A glutamate on a loop, with two aspartates just beyond it, gave this site a distinctly acidic edge. Next to it lay a largely nonpolar patch formed by a proline and the face of a helix. The target was a pyridoxamine 5'-phosphate oxidase-related FMN-binding protein from Micrococcales, and the binder was a 94-residue minibinder. Nothing was measured at the bench: all structures and outcomes here were computed.

Target sequence: MTDQSTTTTLTEDECWELLAQQKVGRLATAVGGEPEIFPVNYAVADRLVYLRTSPGTKLAELAVNGRVALEADRLAVDVAESVVVKGTAEILETDADLSMAEATGLVTYAGGGKDVWVRITPAEVTGRRLEH

Starting binder: DEELFKYIYDYVNSKPKSDKELVDKLINDFGFELTAEVDDDDDDGFSFRKLKRDDYRILIFFFILGGDNPLVIKVYDDDNDKSYTFYGRYDKNQ

The two are predicted to dock like this:
């Protein structure tokens, strides 16, 4: 077994391409220094991340502290790639913001008229590729 | 709308016991319509209210975070594409 594994840094374009190819990620939040992580369905448009969620404690936490990280990855036999987006989450309610969110085509829950749109504006996007 | 913003500011700093006074005031005196509400009686006192007027949208959160009782009110100015956040605490015990 030879040591052929390599780790490389993804370019910004590669990060956004990976993000656009995935539909599920992990959203990390922290309010009062208390970390939380949970799966989310998301869509990417114009290098912004959109998600929908039902009202609950997790949504309320975003109203307090919008600093978040979203992780998505792709695992194949010989290649593992991951991307982390760090940024600010905003709960969207203006007509202009909702129109842009709806245009992503993100599939939502059936009967979810109470679901709320959230947009993540990235501050930092980083990614890695591990090859064997 | 200076009167609306002053009322909300005073309200979040008053350590209220529930969202009822706020919601009633917004509907009866400020002309809002309640368009969504969620109460999670199976959880630690979570409530969510969504109110709408032609120029504004308001989201109201009462919830539990650790040992704290935050309340958060987000006001969206649809005409100017802006939002404002008011943070306070509520008195869980009566």
């Amino acid at each position: 077994m030879t040591d052929q594994s390599t780790t490389t840094t993804l370019t910004e374009d590669e990060c956004w391409e990976l993000l656009a190819q995935q539909k599920v990620g992990r959203l990390a939040t922290a309010v009062g220094g208390e970390p939380e992580i949970f799966p989310v369905n998301y869509a990417v448009a114009d290098r912004l991340v959109y998600l929908r969620t039902s009202p609950g404690t997790k949504l309320a936490e975003l109203a307090v502290n919008g600093r978040v990280a979203l992780e998505a990855d792709r695992l194949a036999v010989d290649v593992a790639e991951s991307v982390v987006v760090k940024g600010t989450a905003e709960i969207l309610e203006t007509d202009a913001d909702l129109s842009m969110a709806e245009a992503t085509g993100l599939v939502t829950y059936a009967g979810g008229g109470k679901d709320v749109w959230v947009r993540i504006t990235p501050a930092e996007v980083t990614g890695r590729r591990l090859e064997h | 709308d200076e009167e609306l913003f002053k009322y909300i500011y005073d309200y979040v700093n008053s350590k209220p016991k529930s969202d009822k006074e706020l919601v009633d005031k917004l509907i009866n005196d400020f002309g809002f319509e309640l368009t969504a509400e969620v109460d999670d009686d199976d959880d630690d006192g979570f409530s969510f209210r969504k109110l709408k007027r032609d120029d504004y949208r308001i989201l109201i959160f009462f919830f539990i975070l650790g040992g704290d009782n935050p309340l958060v009110i987000k006001v969206y100015d649809d005409d100017n594409d802006k939002s404002y956040t008011f943070y306070g605490r509520y008195d869980k015990n009566q």

The binder met the target with its strands and connecting loops. Its Val38, Phe46 and Phe48 gathered around target Pro55, its Phe61 and Phe63 lay against the helix bearing Ala60, and its Lys50, Arg57, Leu59 and Tyr76 surrounded target Glu93. Each mutant was made from the running best and compared with it.

## Mutant 1: K50H and K82Y

Binder Lys50, on strand 2, formed a salt bridge with target Glu93, while Lys82, on strand 5, only grazed target Thr94. With histidine and tyrosine in their places, the mutant ranked far lower and could not be placed reliably on the target. Histidine is shorter than lysine and mostly neutral, so a lost salt bridge was a plausible cause, although neither mutation was tried alone.

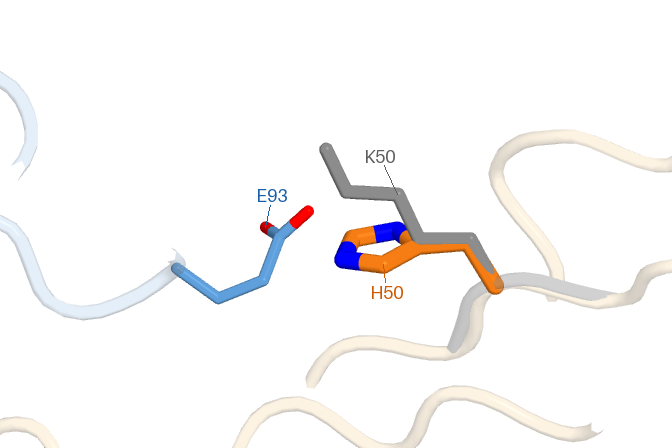
K50H laid onto the earlier pose beside target Glu93, with the old side chain gray, the new one orange and the target residue blue. Dashes in these pictures mark polar contacts in a single prediction; the text goes by what most predictions agree on, which may be fewer bonds.

## Mutant 2: D81N

On strand 5, binder Asp81 hydrogen-bonded to target Thr94 and sat near the negative charge of target Asp97. Asparagine here made a better predicted binder. The amide kept the bond to Thr94, and probably helped by removing repulsion with almost no change in shape. D81N was carried forward.

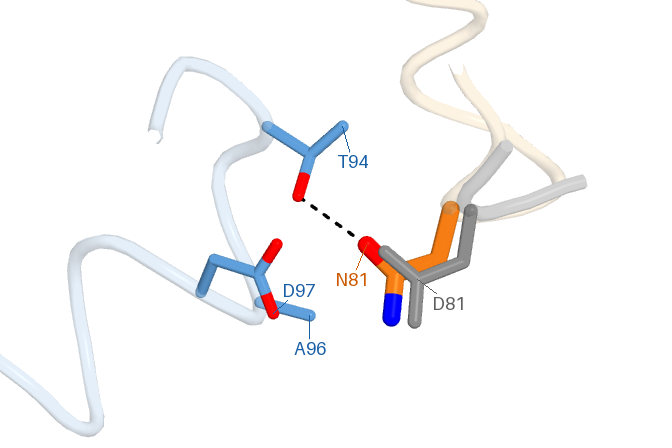
D81N with target Thr94, Ala96 and Asp97.

## Mutant 3: E37Y

Binder Glu37, on strand 1, made only glancing contact with target Lys114. Changing it to tyrosine left the ranking about the same, and the mutation was not kept. The ring also just brushed Lys114, suggesting that the position was too peripheral for either side chain to matter much.

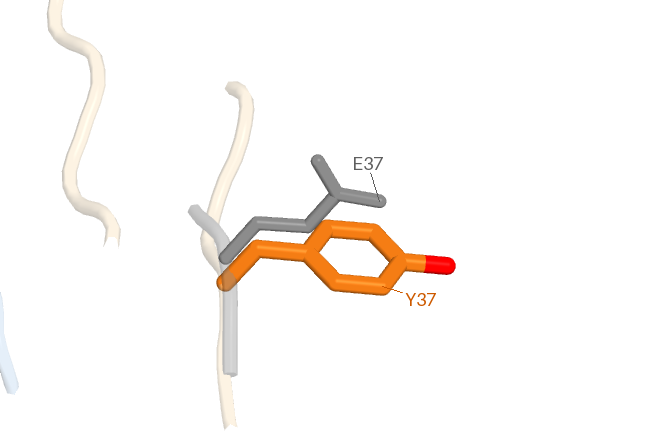
E37Y, with no target residue near enough to be drawn.

## Mutant 4: F48I

Isoleucine replaced binder Phe48, whose ring extended from strand 2 to rest on target Pro55. The result was a far poorer predicted binder, with no dependable binding geometry. Aromatic faces pair well with proline rings, and a branched aliphatic chain apparently could not substitute despite being hydrophobic.

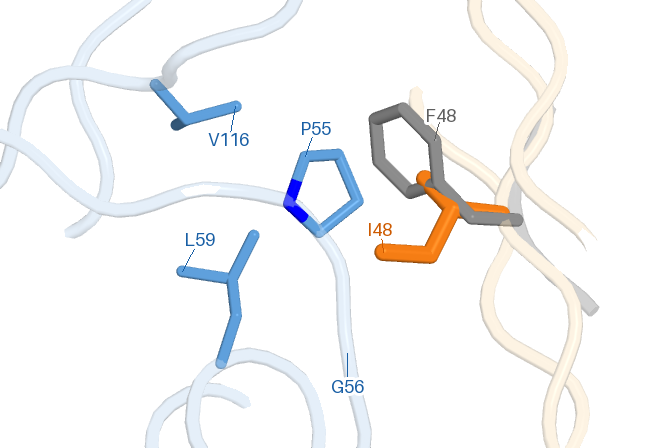
F48I laid onto the earlier pose, with target Pro55, Gly56, Leu59 and Val116.

## Mutant 5: V38G

Binder Val38 touched the same target proline from strand 1. Removing its side chain was predicted to destabilize the complex severely, and no trustworthy pose emerged. Glycine may have both left a gap beside Pro55 and loosened the strand, since valine favors sheet structure much more.

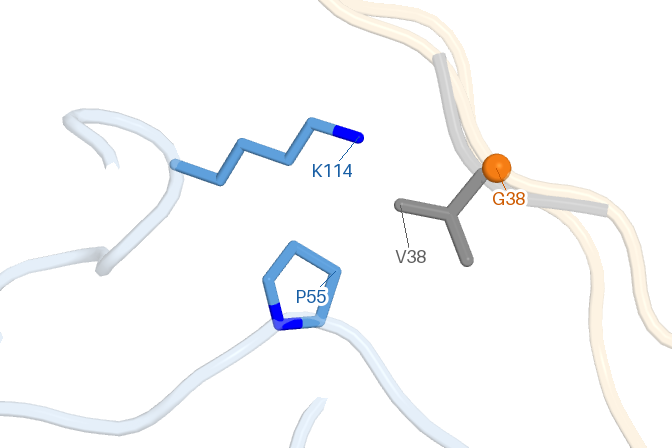
V38G superimposed on the earlier pose, with target Pro55 and Lys114.

## Mutant 6: K50E and L59V

These mutations reversed the charge of binder Lys50, the salt-bridge partner of target Glu93, and shortened binder Leu59, which leaned on that glutamate from strand 3. The mutant ranked far lower, and its placement was uncertain. Repulsion between the glutamates was a likely reason, consistent with the earlier loss of Lys50, but reduced packing by valine could also have contributed.

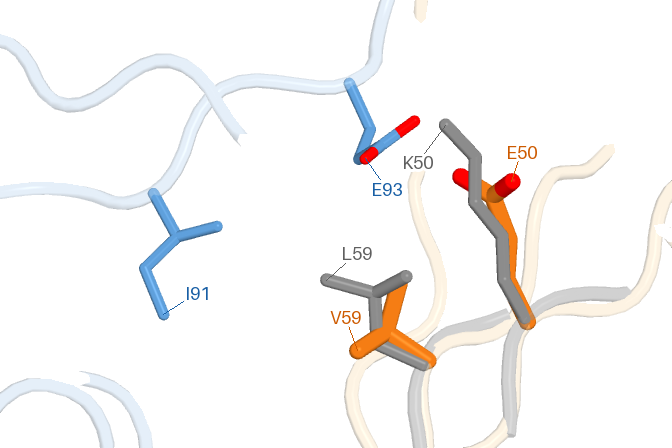
K50E and L59V laid onto the earlier pose, with target Ile91 and Glu93.

## Mutant 7: F63Y

From a binder loop, Phe63 covered target Ala60 and Val64. When it gained a hydroxyl, the modelled interface deteriorated. Tyr63 kept Ala60, reached target Thr57 and hydrogen-bonded to target Glu61, but left Val64. Binder Phe46 lost Thr57, while binder Pro70 met Val64 and binder Val72 and Lys74 met target Ala63. The new hydrogen bond perhaps failed to repay the cost of rearranged packing.

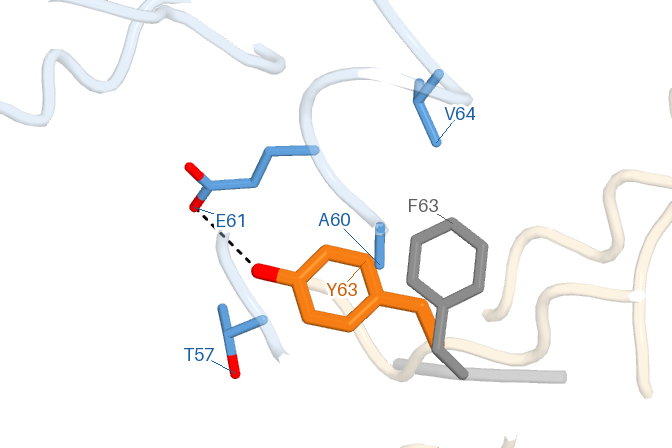
F63Y with target Thr57, Ala60, Glu61 and Val64.

## Mutant 8: E37D and L65F

Binder Glu37, at the fringe of target Lys114, was shortened, and binder Leu65, a loop residue against target Val31, was enlarged. This pair ranked lower. Asp37 had no lasting target contact, and Phe65 still lay on Val31. The larger ring found no additional partner, but the contacts did not explain the decline.

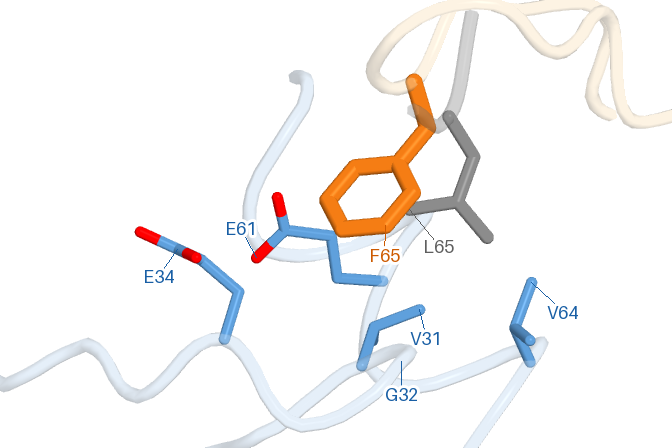
L65F with target Val31, Gly32, Glu34, Glu61 and Val64.

## Mutant 9: F46I

In the running best, the loop residue Phe46 lay across target Pro55, Gly56 and Thr57. Isoleucine made a poorer predicted binder. It touched Gly56 and target Ala60 instead, while binder Val72 and Lys74 gained contact with target Ala63. A side chain that branches close to the backbone may have fitted this stretch awkwardly.

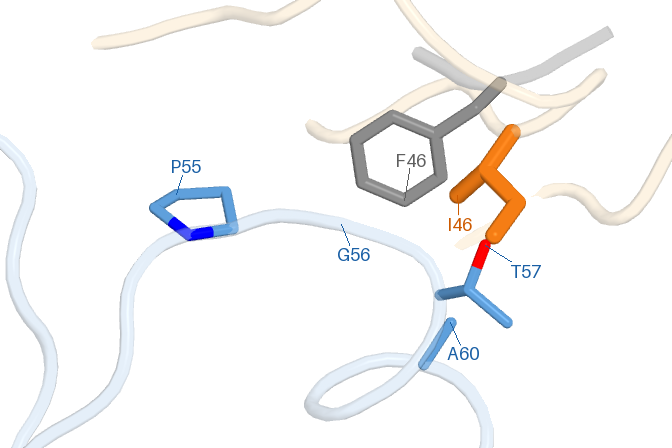
F46I with target Pro55, Gly56, Thr57 and Ala60.

## Mutant 10: F46W and K74R

Binder Phe46, over target Pro55 to Thr57, became tryptophan, and binder Lys74, which skimmed target Ala63 and Ile91 from strand 4, became arginine. Together they were predicted to destabilize the complex greatly, leaving no credible pose. The indole may have been too bulky, though its effect could not be separated from that of arginine.

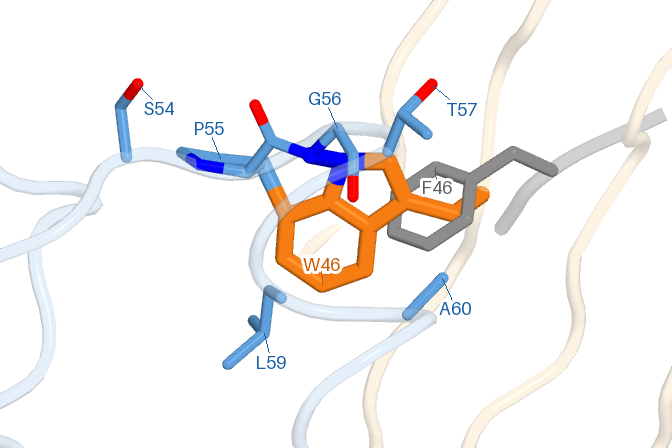
F46W with nearby target residues, including Pro55, Gly56, Thr57 and Ala60.

## Mutant 11: F48A

Cutting binder Phe48 back to alanine removed the ring that rested on target Pro55. The mutant ranked far lower and lacked a reliable binding geometry. With both isoleucine and alanine faring so badly, the position appeared to need a large, probably aromatic surface.

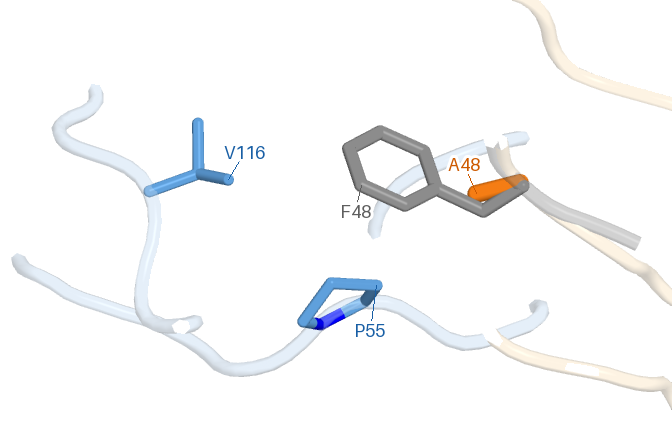
F48A superimposed on the earlier pose, with target Pro55 and Val116.

## Mutant 12: D77F and D78G

Binder Asp77, on strand 4, lightly touched target Thr94. Its loop neighbor Asp78 sat against target Asp95 and hydrogen-bonded to its backbone, despite their like charges. With phenylalanine and glycine there, the modelled interface deteriorated sharply. Phe77 found no steady partner, Gly78 merely grazed Thr94, and binder Asn81 switched its hydrogen bond from Thr94 to target Glu90. Losing the hold on Asp95 may have outweighed any relief from repulsion, although D77F could have shared the blame.

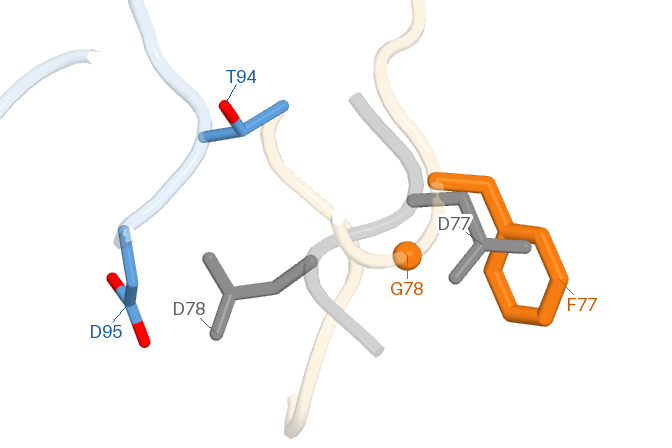
D77F and D78G with target Thr94 and Asp95.

## Mutant 13: A36L and D78N

Leucine replaced binder Ala36, a strand 1 residue without persistent target contact, and asparagine replaced binder Asp78, the acid bonded to the backbone of target Asp95. The modelled interface improved. Leu36 reached target Lys114, whose long aliphatic stem offers a nonpolar surface. Asn78 preserved the packing and backbone bond and added a hydrogen bond to Asp95, as an amide can donate to a carboxylate. Either mutation or both could have supplied the gain, and both joined D81N in the running best.

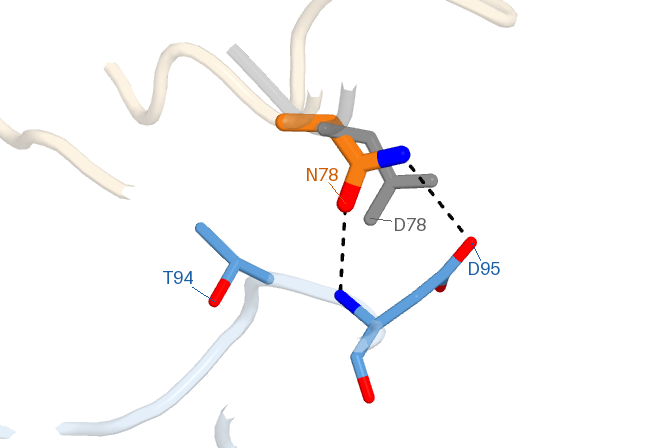
D78N with target Thr94 and Asp95.

## Mutant 14: F5Y and Y7K

Binder Phe5 and Tyr7 belonged to helix 1, and neither had regular contact with the target. Changing them to tyrosine and lysine gave a far poorer predicted binder. The new residues also stayed off the target, but packing shifted elsewhere: binder Phe46 traded target Pro55 for Ala60, binder Leu65 lost target Val31, and binder Phe48 and Leu59 gained target Leu59 and Ile91, respectively. A disturbance of the binder's own fold may have spread to the interface.

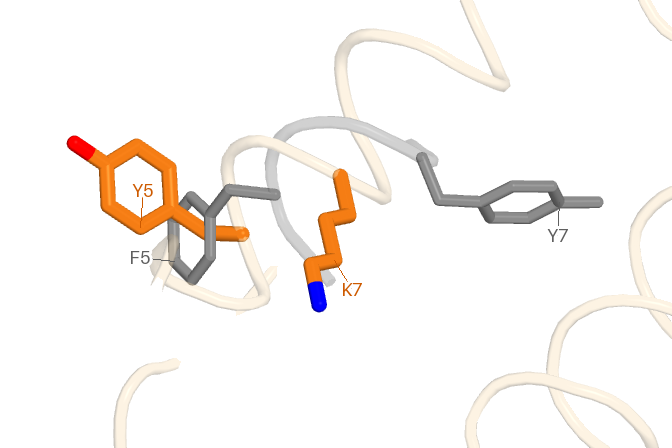
F5Y and Y7K, with the old binder laid onto the new pose and no target residue close enough to draw.

## Mutant 15: F46L

Binder Phe46, still spanning target Pro55, Gly56 and Thr57, became leucine. The ranking hardly moved, and the running best kept phenylalanine. Leu46 retained only Gly56, so the ring's other contacts seemed dispensable in this background. That pointed to shape, more than lost aromaticity, as the earlier problem with isoleucine.

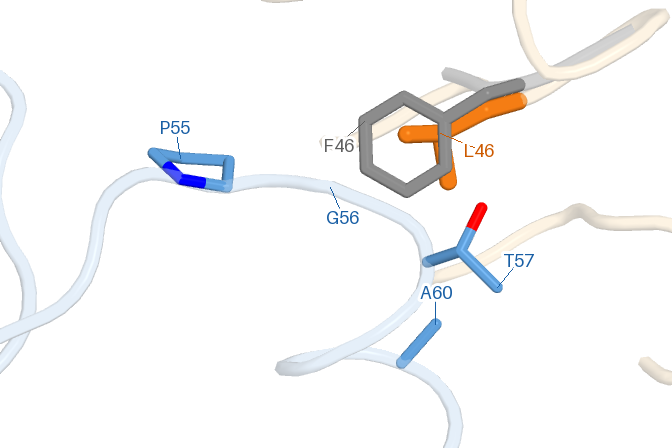
F46L with target Pro55, Gly56, Thr57 and Ala60.

## Mutant 16: K20D and G66Q

Neither binder Lys20, in helix 2, nor Gly66, in a loop, consistently touched the target. With aspartate and glutamine substituted, the mutant was a comparable predicted binder and was not adopted. Asp20 remained out of contact, while Gln66 hydrogen-bonded to the backbone of target Val31. Such a bond at the rim may have offered little over bonding to water.

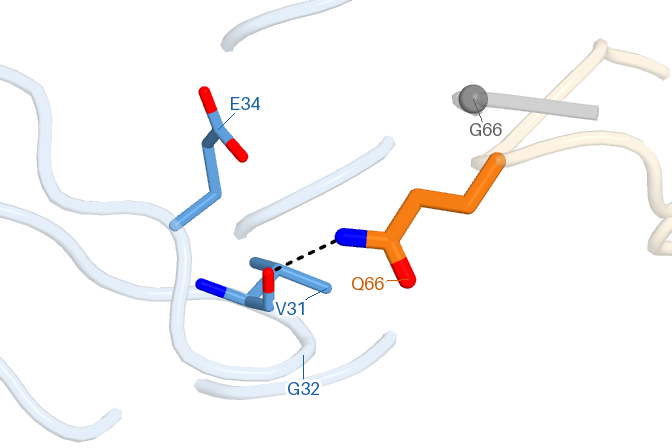
G66Q with target Val31, Gly32 and Glu34.

## Mutant 17: L59Y

Tyrosine took the place of binder Leu59, which lay against target Glu93. The mutation was predicted to destabilize the complex markedly. Tyr59 nevertheless touched target Ile91 and Glu93 and hydrogen-bonded to the latter, while binder Asn81 lost a hydrogen bond to target Asp97 present in the running best. Crowding around Glu93 was possible, but the contacts alone did not account for so large a fall.

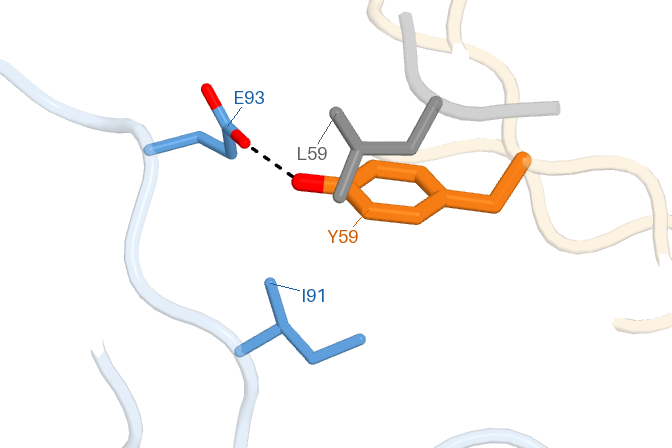
L59Y with target Ile91 and Glu93.

## Mutant 18: D42G and G45E

Binder Asp42 and Gly45, loop residues with no sustained target contact, became glycine and glutamate. The mutant ranked about level with the running best and was set aside. Neither new residue engaged the target, although binder Phe46 picked up target Ala60. The loop apparently tolerated having its charge and flexibility redistributed.

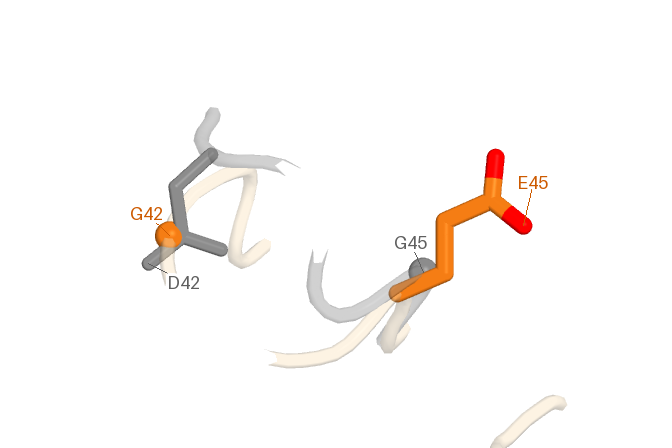
D42G and G45E, with no target residue within drawing range.

## The final design

The best design overall carried A36L, D78N and D81N. It ranked far higher than the starting binder, and its interface was predicted with confidence.

Final binder: DEELFKYIYDYVNSKPKSDKELVDKLINDFGFELTLEVDDDDDDGFSFRKLKRDDYRILIFFFILGGDNPLVIKVYDNDNNKSYTFYGRYDKNQ

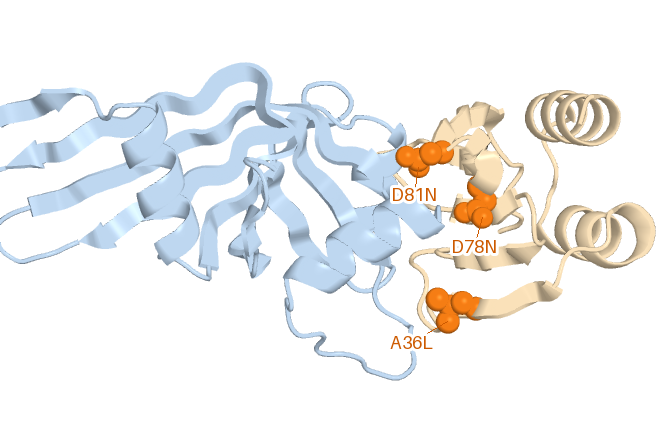
The whole final complex, with the target pale blue, the binder pale orange and the side chains that differ from the start as orange spheres.

Along the target's acidic edge, the predictions favored neutral amides at binder positions 78 and 81, which hydrogen-bonded to target Thr94, Asp95 and Asp97 without bringing a like charge. Only D81N was shown to help by itself, since D78N arrived with the leucine at position 36 that reached target Lys114. Against target Glu93, the preferred binder residues were a positive Lys50 and a medium-sized, nonpolar Leu59. Binder Arg57, Phe61, Tyr76 and Tyr87 also formed part of the interface but were never varied.

Around target Pro55, the predictions favored binder Val38, an aromatic ring at 48, and phenylalanine or leucine at 46, with phenylalanine over tyrosine at 63 against the neighboring target helix. They argued against trimming positions 38 and 48, facing the target's acids with more acids, adding hydrogen bonds at the expense of existing packing, and assuming that residues away from the interface could be changed freely.